# A nanobody on the helical face of a DUF1877 family protein

The binder covers a mostly helical surface of its target, a DUF1877 family protein from Actinomycetes. Small greasy side chains and a glycine form a shallow hydrophobic floor, and acidic residues line part of its edge. The sequence shown may be one domain of a larger protein.

Target, DUF1877 family protein: MEATAQSDGVAGEDLLTRDVHMWIYASDEPGGYRIPDVPEEVSEAAGPEVARTKLWGSEAAHGLCATFLPHLAERDLRVQPDDVEAFATECAVLMVNLAVLSAASGYDEDRIRGYLRNFISAADRAREAGGGVLIW

Starting nanobody: EVQLVESGGGLVQAGGSLRLSCAASGFTVSSYAMTWYRQAPGKEREWVAAILFNGLTAYADSVKGRFTISRDNSKNTVYLQMNSLKPEDTAVYYCNVNILISRTDFEVYWGQGTQVTVSS

Residues are numbered sequentially along each chain, not by an antibody scheme. Structures and outcomes alike are computed, not measured: a model judges each predicted interface, and the shifts in binding are read from that.

On the target, the floor includes A60, G63, L64, A92, V93, V96, A99, V100 and A103, with E59, D82, D83 and E85 among the nearby acids. In the starting model, the nanobody's CDR2 lies over A60, G63 and V100, its framework W47 rests on A99 and A103, and its CDR3 reaches V96 and the acids. Each mutant below carries one change to the parent, the best design so far.

## L52N

L52 sits in the middle of CDR2, where its side chain lies against the target's A60, G63, L64 and V100. The change swaps a greasy side chain for a polar amide of similar size. Against the target, the L52N mutant is predicted to perform far worse than the parent, which stays in place. The model settles on no reliable placement, so there are no new contacts to read. A likely reason is that an amide gains little from a hydrophobic floor.

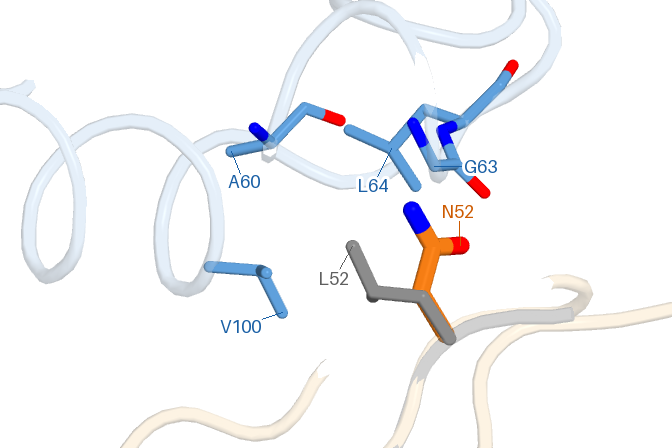
L52N laid onto the earlier design's pose, with the target's A60, G63, L64 and V100; the old side chain is gray, the new one orange and the target's residues blue. Only one of the repeated predictions is pictured each time, with dashes for its possible hydrogen bonds; the text follows the consensus of the predictions, so the two can differ.

## L52Y

The same leucine, with the same four target neighbors, now becomes tyrosine, which is larger, aromatic and tipped with a hydroxyl. L52Y on the binder: predicted binding is far down versus the parent, and the parent is kept. Again the model gives no placement worth trusting. The added size probably suits this spot poorly, though without a dependable pose that remains a guess.

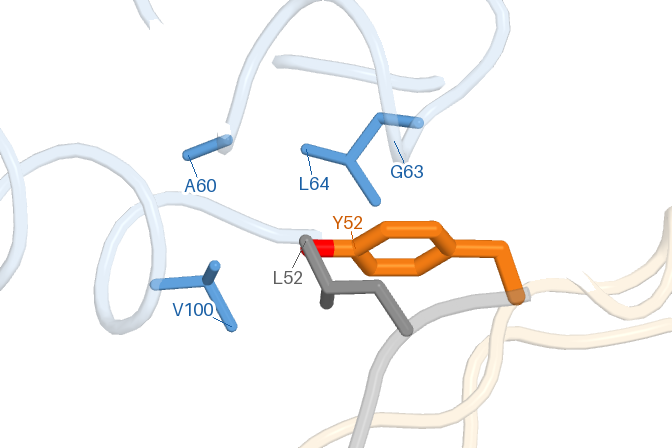
L52Y beside the target's A60, G63, L64 and V100.

## A58Y

A58 lies at the far end of CDR2 and makes no lasting contact with the target. The change puts a large aromatic side chain where there was only a methyl group. As a predicted binder of the target, the A58Y mutant is better than the parent, and it becomes the new parent. Y58 now rests on the target's A60 and A104, and its side chain hydrogen-bonds to the backbone of A60. Nearby, F53 gains a backbone-to-backbone hydrogen bond with G63, while L56 gives up its contact with A60. The simplest inference is that tyrosine reaches a surface that alanine is too short to use.

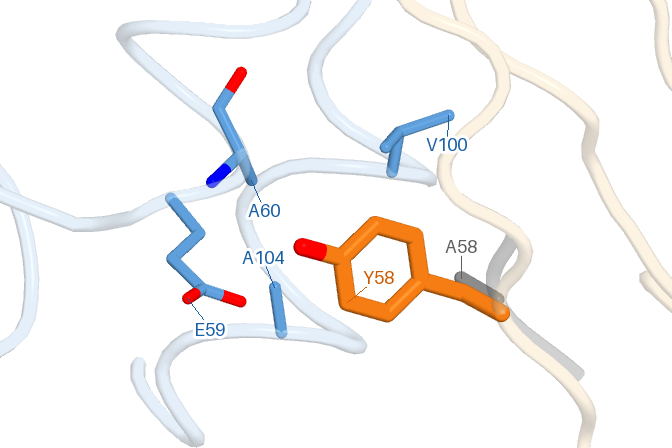
A58Y near the target's E59, A60, V100 and A104.

## L56M

L56, also in CDR2, now touches only the target's E59. Methionine keeps the side chain greasy but makes it unbranched and more flexible. Relative to the parent, L56M is predicted to leave complex formation with the target roughly unaffected, so the parent does not change. M56 still lies against E59, and W47 picks up V100. Two hydrophobic side chains of similar size plausibly do the same modest job here.

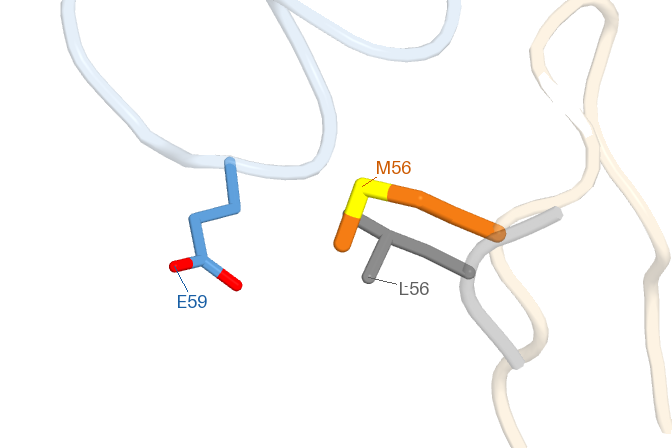
L56M beside the target's E59.

## L52F

Back at the center of CDR2, L52 still covers A60, G63, L64 and V100. Phenylalanine is aromatic like tyrosine but has no hydroxyl. In the L52F mutant, recognition of the target is predicted to be poorer than in the parent, which is retained. F52 meets the same four residues, but the binder settles differently. F53 loses its backbone hydrogen bond with G63 and its contacts with L64 and C65, even as R103 gains a salt bridge with D83. The bulkier ring may be fitting in at its neighbors' expense.

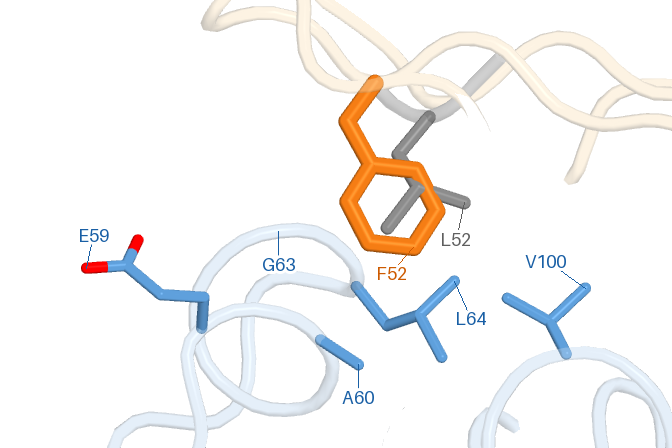
L52F beside the target's E59, A60, G63, L64 and V100.

## F106R

F106, in CDR3, rests on the target's V96. The change replaces an aromatic ring with a long, positively charged chain. Against the target, the F106R mutant is predicted to perform about on par with the parent, which carries on. R106 still lies along V96, and L100 gains contacts with V93 and V96, while N98 loses its side-chain hydrogen bond to the backbone of V96. Arginine has a long hydrocarbon stretch before its charge, which may be enough to cover V96.

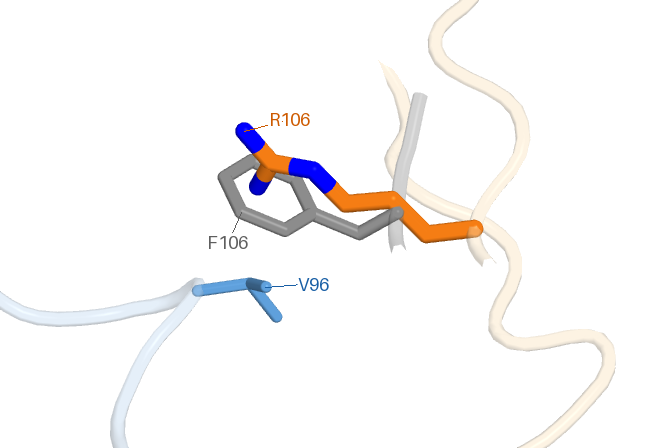
F106R beside the target's V96.

## L52K

Position 52 comes up again, with leucine on A60, G63, L64 and V100. Lysine is long and flexible and ends in a positive charge. L52K on the binder: predicted binding is far down versus the parent, and the parent is unchanged. No trustworthy pose emerges, so the contacts cannot be compared. Setting a charge against a greasy floor is the likely cost.

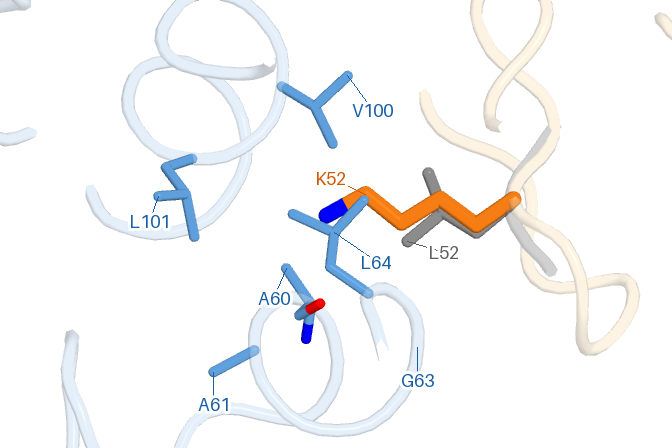
L52K laid onto the earlier design's pose, with target residues including A60, G63, L64 and V100.

## F106W

F106 touches V96 in the parent, and here it becomes tryptophan, a larger aromatic. As a predicted binder of the target, the F106W mutant is about as good as the parent, which is kept. W106 still rests on V96, with no other notable shift in contacts. The extra ring area seems to find nothing further to cover.

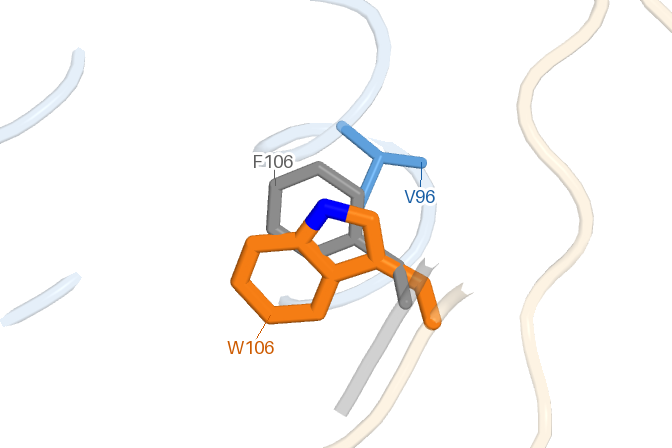
F106W beside the target's V96.

## L100I

L100, in CDR3, lies against the target's A92. Isoleucine has the same number of carbons but branches closer to the backbone. Relative to the parent, L100I is predicted to favor complex formation with the target, and it becomes the new parent. The contacts do not explain why. I100 only grazes C65 and V93, F53 loses its backbone hydrogen bond with G63 and its contact with L64, and N98 loses its bond to V96. The one visible gain is W47 reaching V100.

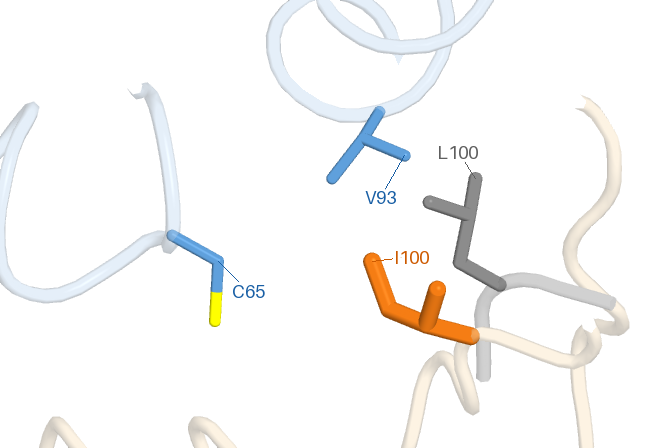
L100I with the old binder laid onto the new pose, near the target's C65 and V93.

## Y58L

In this parent, Y58 spreads over the target's A60, V100, A103 and A104. Leucine is still hydrophobic, but smaller and not aromatic. In the Y58L mutant, recognition of the target is predicted to be far poorer than in the parent, which remains. L58 holds on to A60 alone, and W47 lets go of A99 and V100. Lost coverage of the helix carrying V100, A103 and A104 is the probable cause.

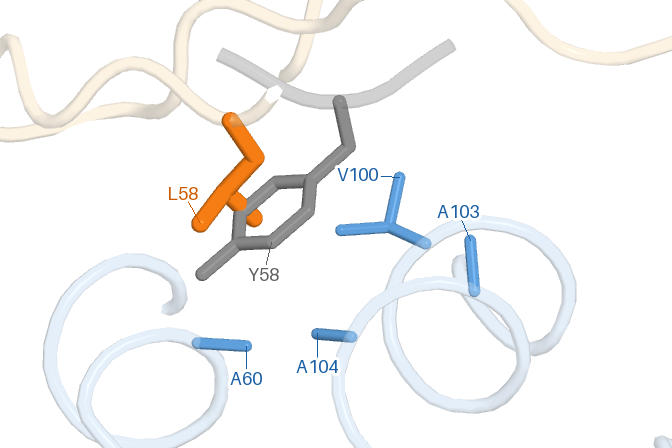
Y58L near the target's A60, V100, A103 and A104.

## T104L

T104, in CDR3, lies against the target's E85, and its backbone hydrogen-bonds to T89. The change trades a small hydroxyl-bearing side chain for a larger greasy one. Against the target, the T104L mutant is predicted to perform worse than the parent, which stands. L104 keeps both interactions and adds A86, so the contact list does not account for the drop. A greasy side chain beside an acid may simply be a poor match.

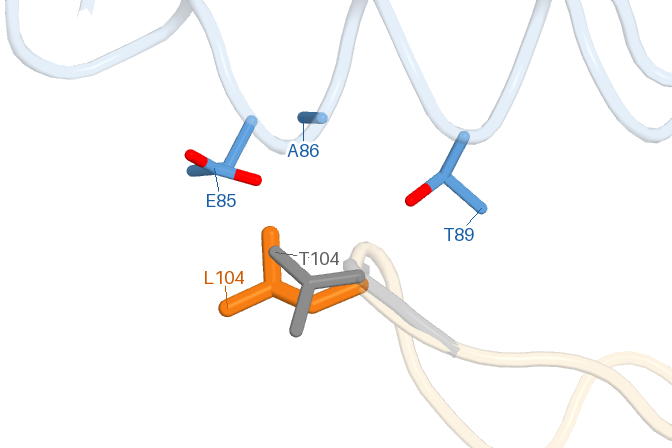
T104L beside the target's E85, A86 and T89.

## Y58E

Y58 again covers A60, V100, A103 and A104, and this time glutamate replaces it, bringing a negative charge. Y58E on the binder: predicted binding is down versus the parent, and the parent holds. E58 still touches V100 and A104, while A50, F53 and L56 each gain a contact nearby. Those gains do not make up the difference, plausibly because a charged group is ill suited to a hydrophobic patch.

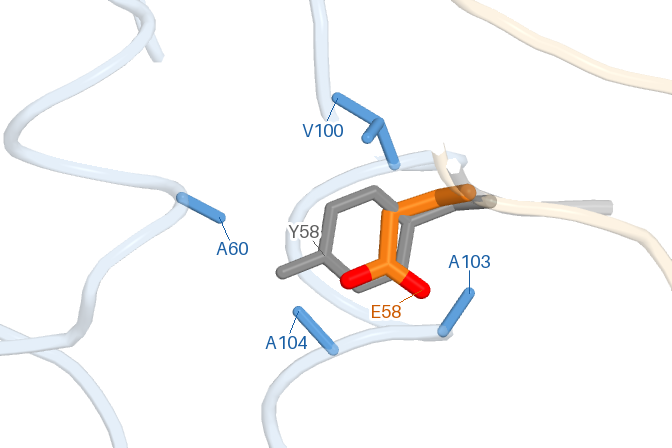
Y58E near the target's A60, V100, A103 and A104.

## F53S

F53, in CDR2, touches the target's H62, G63 and C65. Serine removes the ring and leaves a small hydroxyl. As a predicted binder of the target, the F53S mutant is better than the parent, and it becomes the new parent. S53 makes two hydrogen bonds to the backbone of G63, one from its own backbone and one from its side chain. Exchanging broad ring contact for polar bonds appears to suit this exposed stretch of backbone.

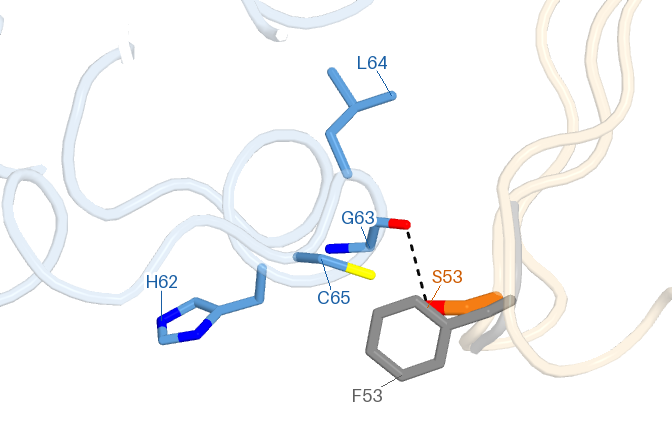
F53S near the target's H62, G63, L64 and C65.

## L52F with S53 in place

The leucine-to-phenylalanine change returns, now beside S53. L52 still contacts A60, G63, L64 and V100. Relative to the parent, L52F is predicted to strongly disfavor complex formation with the target, and the parent stays. F52 reaches the same four residues, yet S53 loses both hydrogen bonds to G63, and N54 loses its side-chain bond to the backbone of E59. The larger ring probably disturbs the polar contacts beside it.

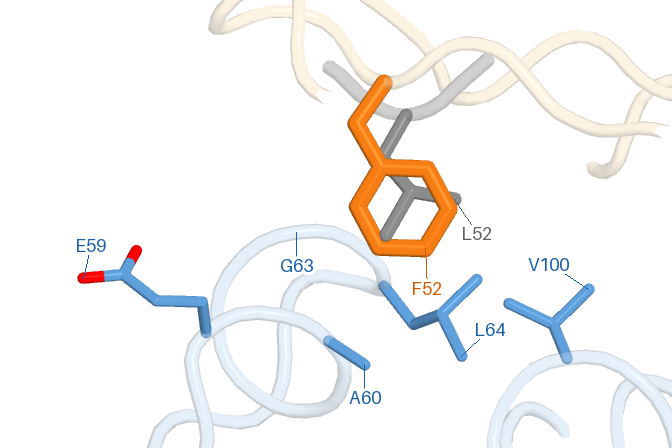
L52F in the S53 parent, beside the target's E59, A60, G63, L64 and V100.

## D105S

D105, in CDR3, makes only a glancing contact with the target's T89. Serine is smaller and removes the negative charge. In the D105S mutant, recognition of the target is predicted to be about equal to that of the parent, which is kept. S105 grazes T89 just as the aspartate did, so little at the interface depends on this side chain.

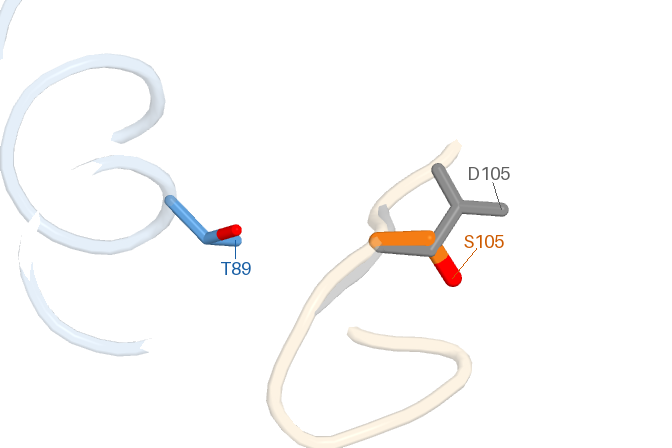
D105S beside the target's T89.

## V29I

V29 belongs to CDR1 and has no lasting contact with the target. Isoleucine adds a single carbon. Against the target, the V29I mutant is predicted to perform about on par with the parent, which does not change. I29 makes no lasting contact either, which fits a position away from the interface.

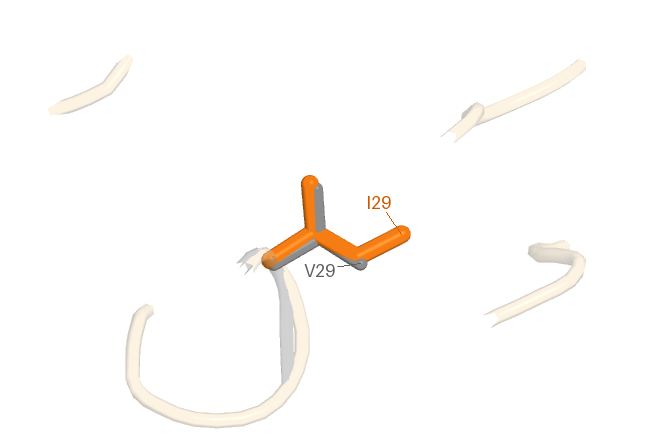
V29I, with no target residue close enough to be drawn.

## S53P

S53 holds the backbone of G63 through its two hydrogen bonds. Proline is rigid and has no hydroxyl. S53P on the binder: predicted binding is down versus the parent, and the parent remains. P53 rests on C65 instead, and the binder moves. Y58 and N98 gain hydrogen bonds, but N54 loses its bond to E59 and R103 its salt bridge with D83. Proline cannot replace the side-chain hydrogen bond, which is a likely part of the loss.

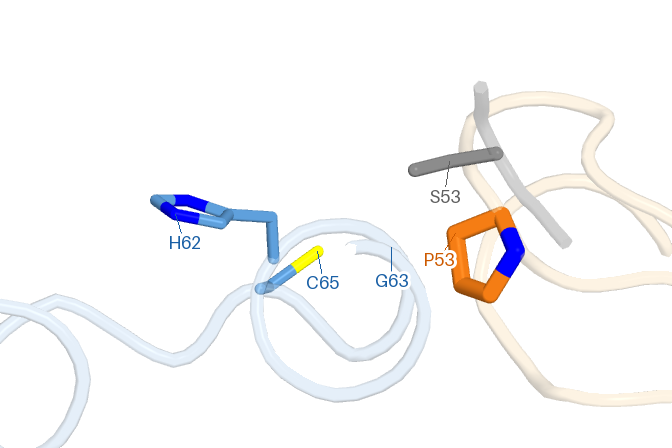
S53P near the target's H62, G63 and C65.

## Y58I

Y58 covers A60, V100, A103 and A104. Isoleucine is smaller, branched and purely hydrophobic. As a predicted binder of the target, the Y58I mutant is about as good as the parent, which is kept. I58 still rests on A103 and A104, while A50 gains V100 and L56 gains A60. Hydrophobic cover shared among these neighbors may offset the lost ring.

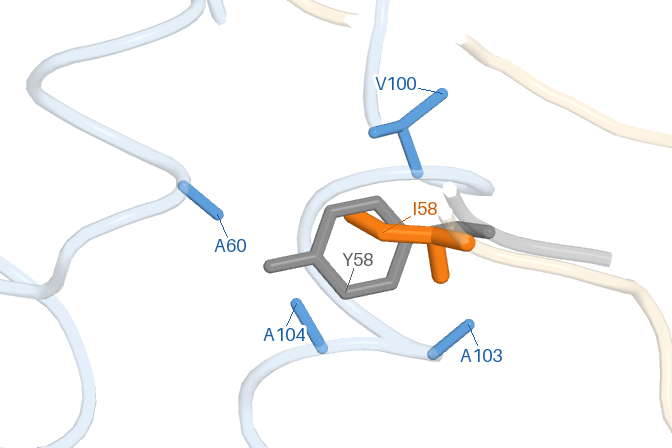
Y58I near the target's A60, V100, A103 and A104.

## The design that stands at the end

The best design carries A58Y+L100I+F53S, and its binding is predicted to be far better than that of the starting nanobody.

Final nanobody: EVQLVESGGGLVQAGGSLRLSCAASGFTVSSYAMTWYRQAPGKEREWVAAILSNGLTYYADSVKGRFTISRDNSKNTVYLQMNSLKPEDTAVYYCNVNIIISRTDFEVYWGQGTQVTVSS

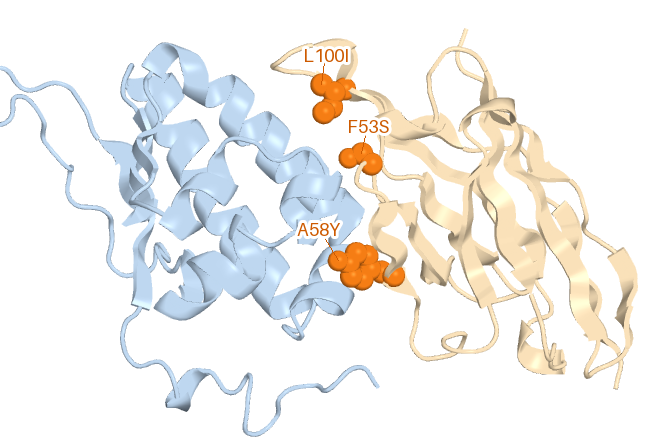
The whole final complex, with the target pale blue, the binder pale orange and the side chains that differ from the start as orange spheres.

## What this target wants from a binder

The predictions favor a snug greasy center with polar contacts around it. Position 52 is the least forgiving: leucine suits A60, G63, L64 and V100, while asparagine, lysine, tyrosine and phenylalanine all lose ground. Matching leucine's contacts is not enough, as phenylalanine shows twice.

Position 58 needs hydrophobic cover over A103 and A104. Tyrosine provides it, and isoleucine does about as well in the final parent. Leucine and glutamate, both tried before F53S, fare worse, so greasiness alone is no guarantee and a negative charge is best avoided.

At position 53, a small side chain that can hydrogen-bond to G63's backbone is favored over phenylalanine or proline. At position 100, isoleucine is preferred to leucine for reasons the contacts leave open. At position 104, threonine beats leucine beside E85.

Other positions are tolerant. Phenylalanine, tryptophan and arginine are nearly interchangeable at 106, as are leucine and methionine at 56; 105 and 29 also matter little in the changes tried. W47 on A99, V100 and A103, N54 on E59 and G63, and R103 paired with D83 complete the final modelled interface. None of these three was varied, so their importance is inferred from contacts alone. Keeping them, while protecting L52 and the G63 hydrogen bonds, is what the predictions favor.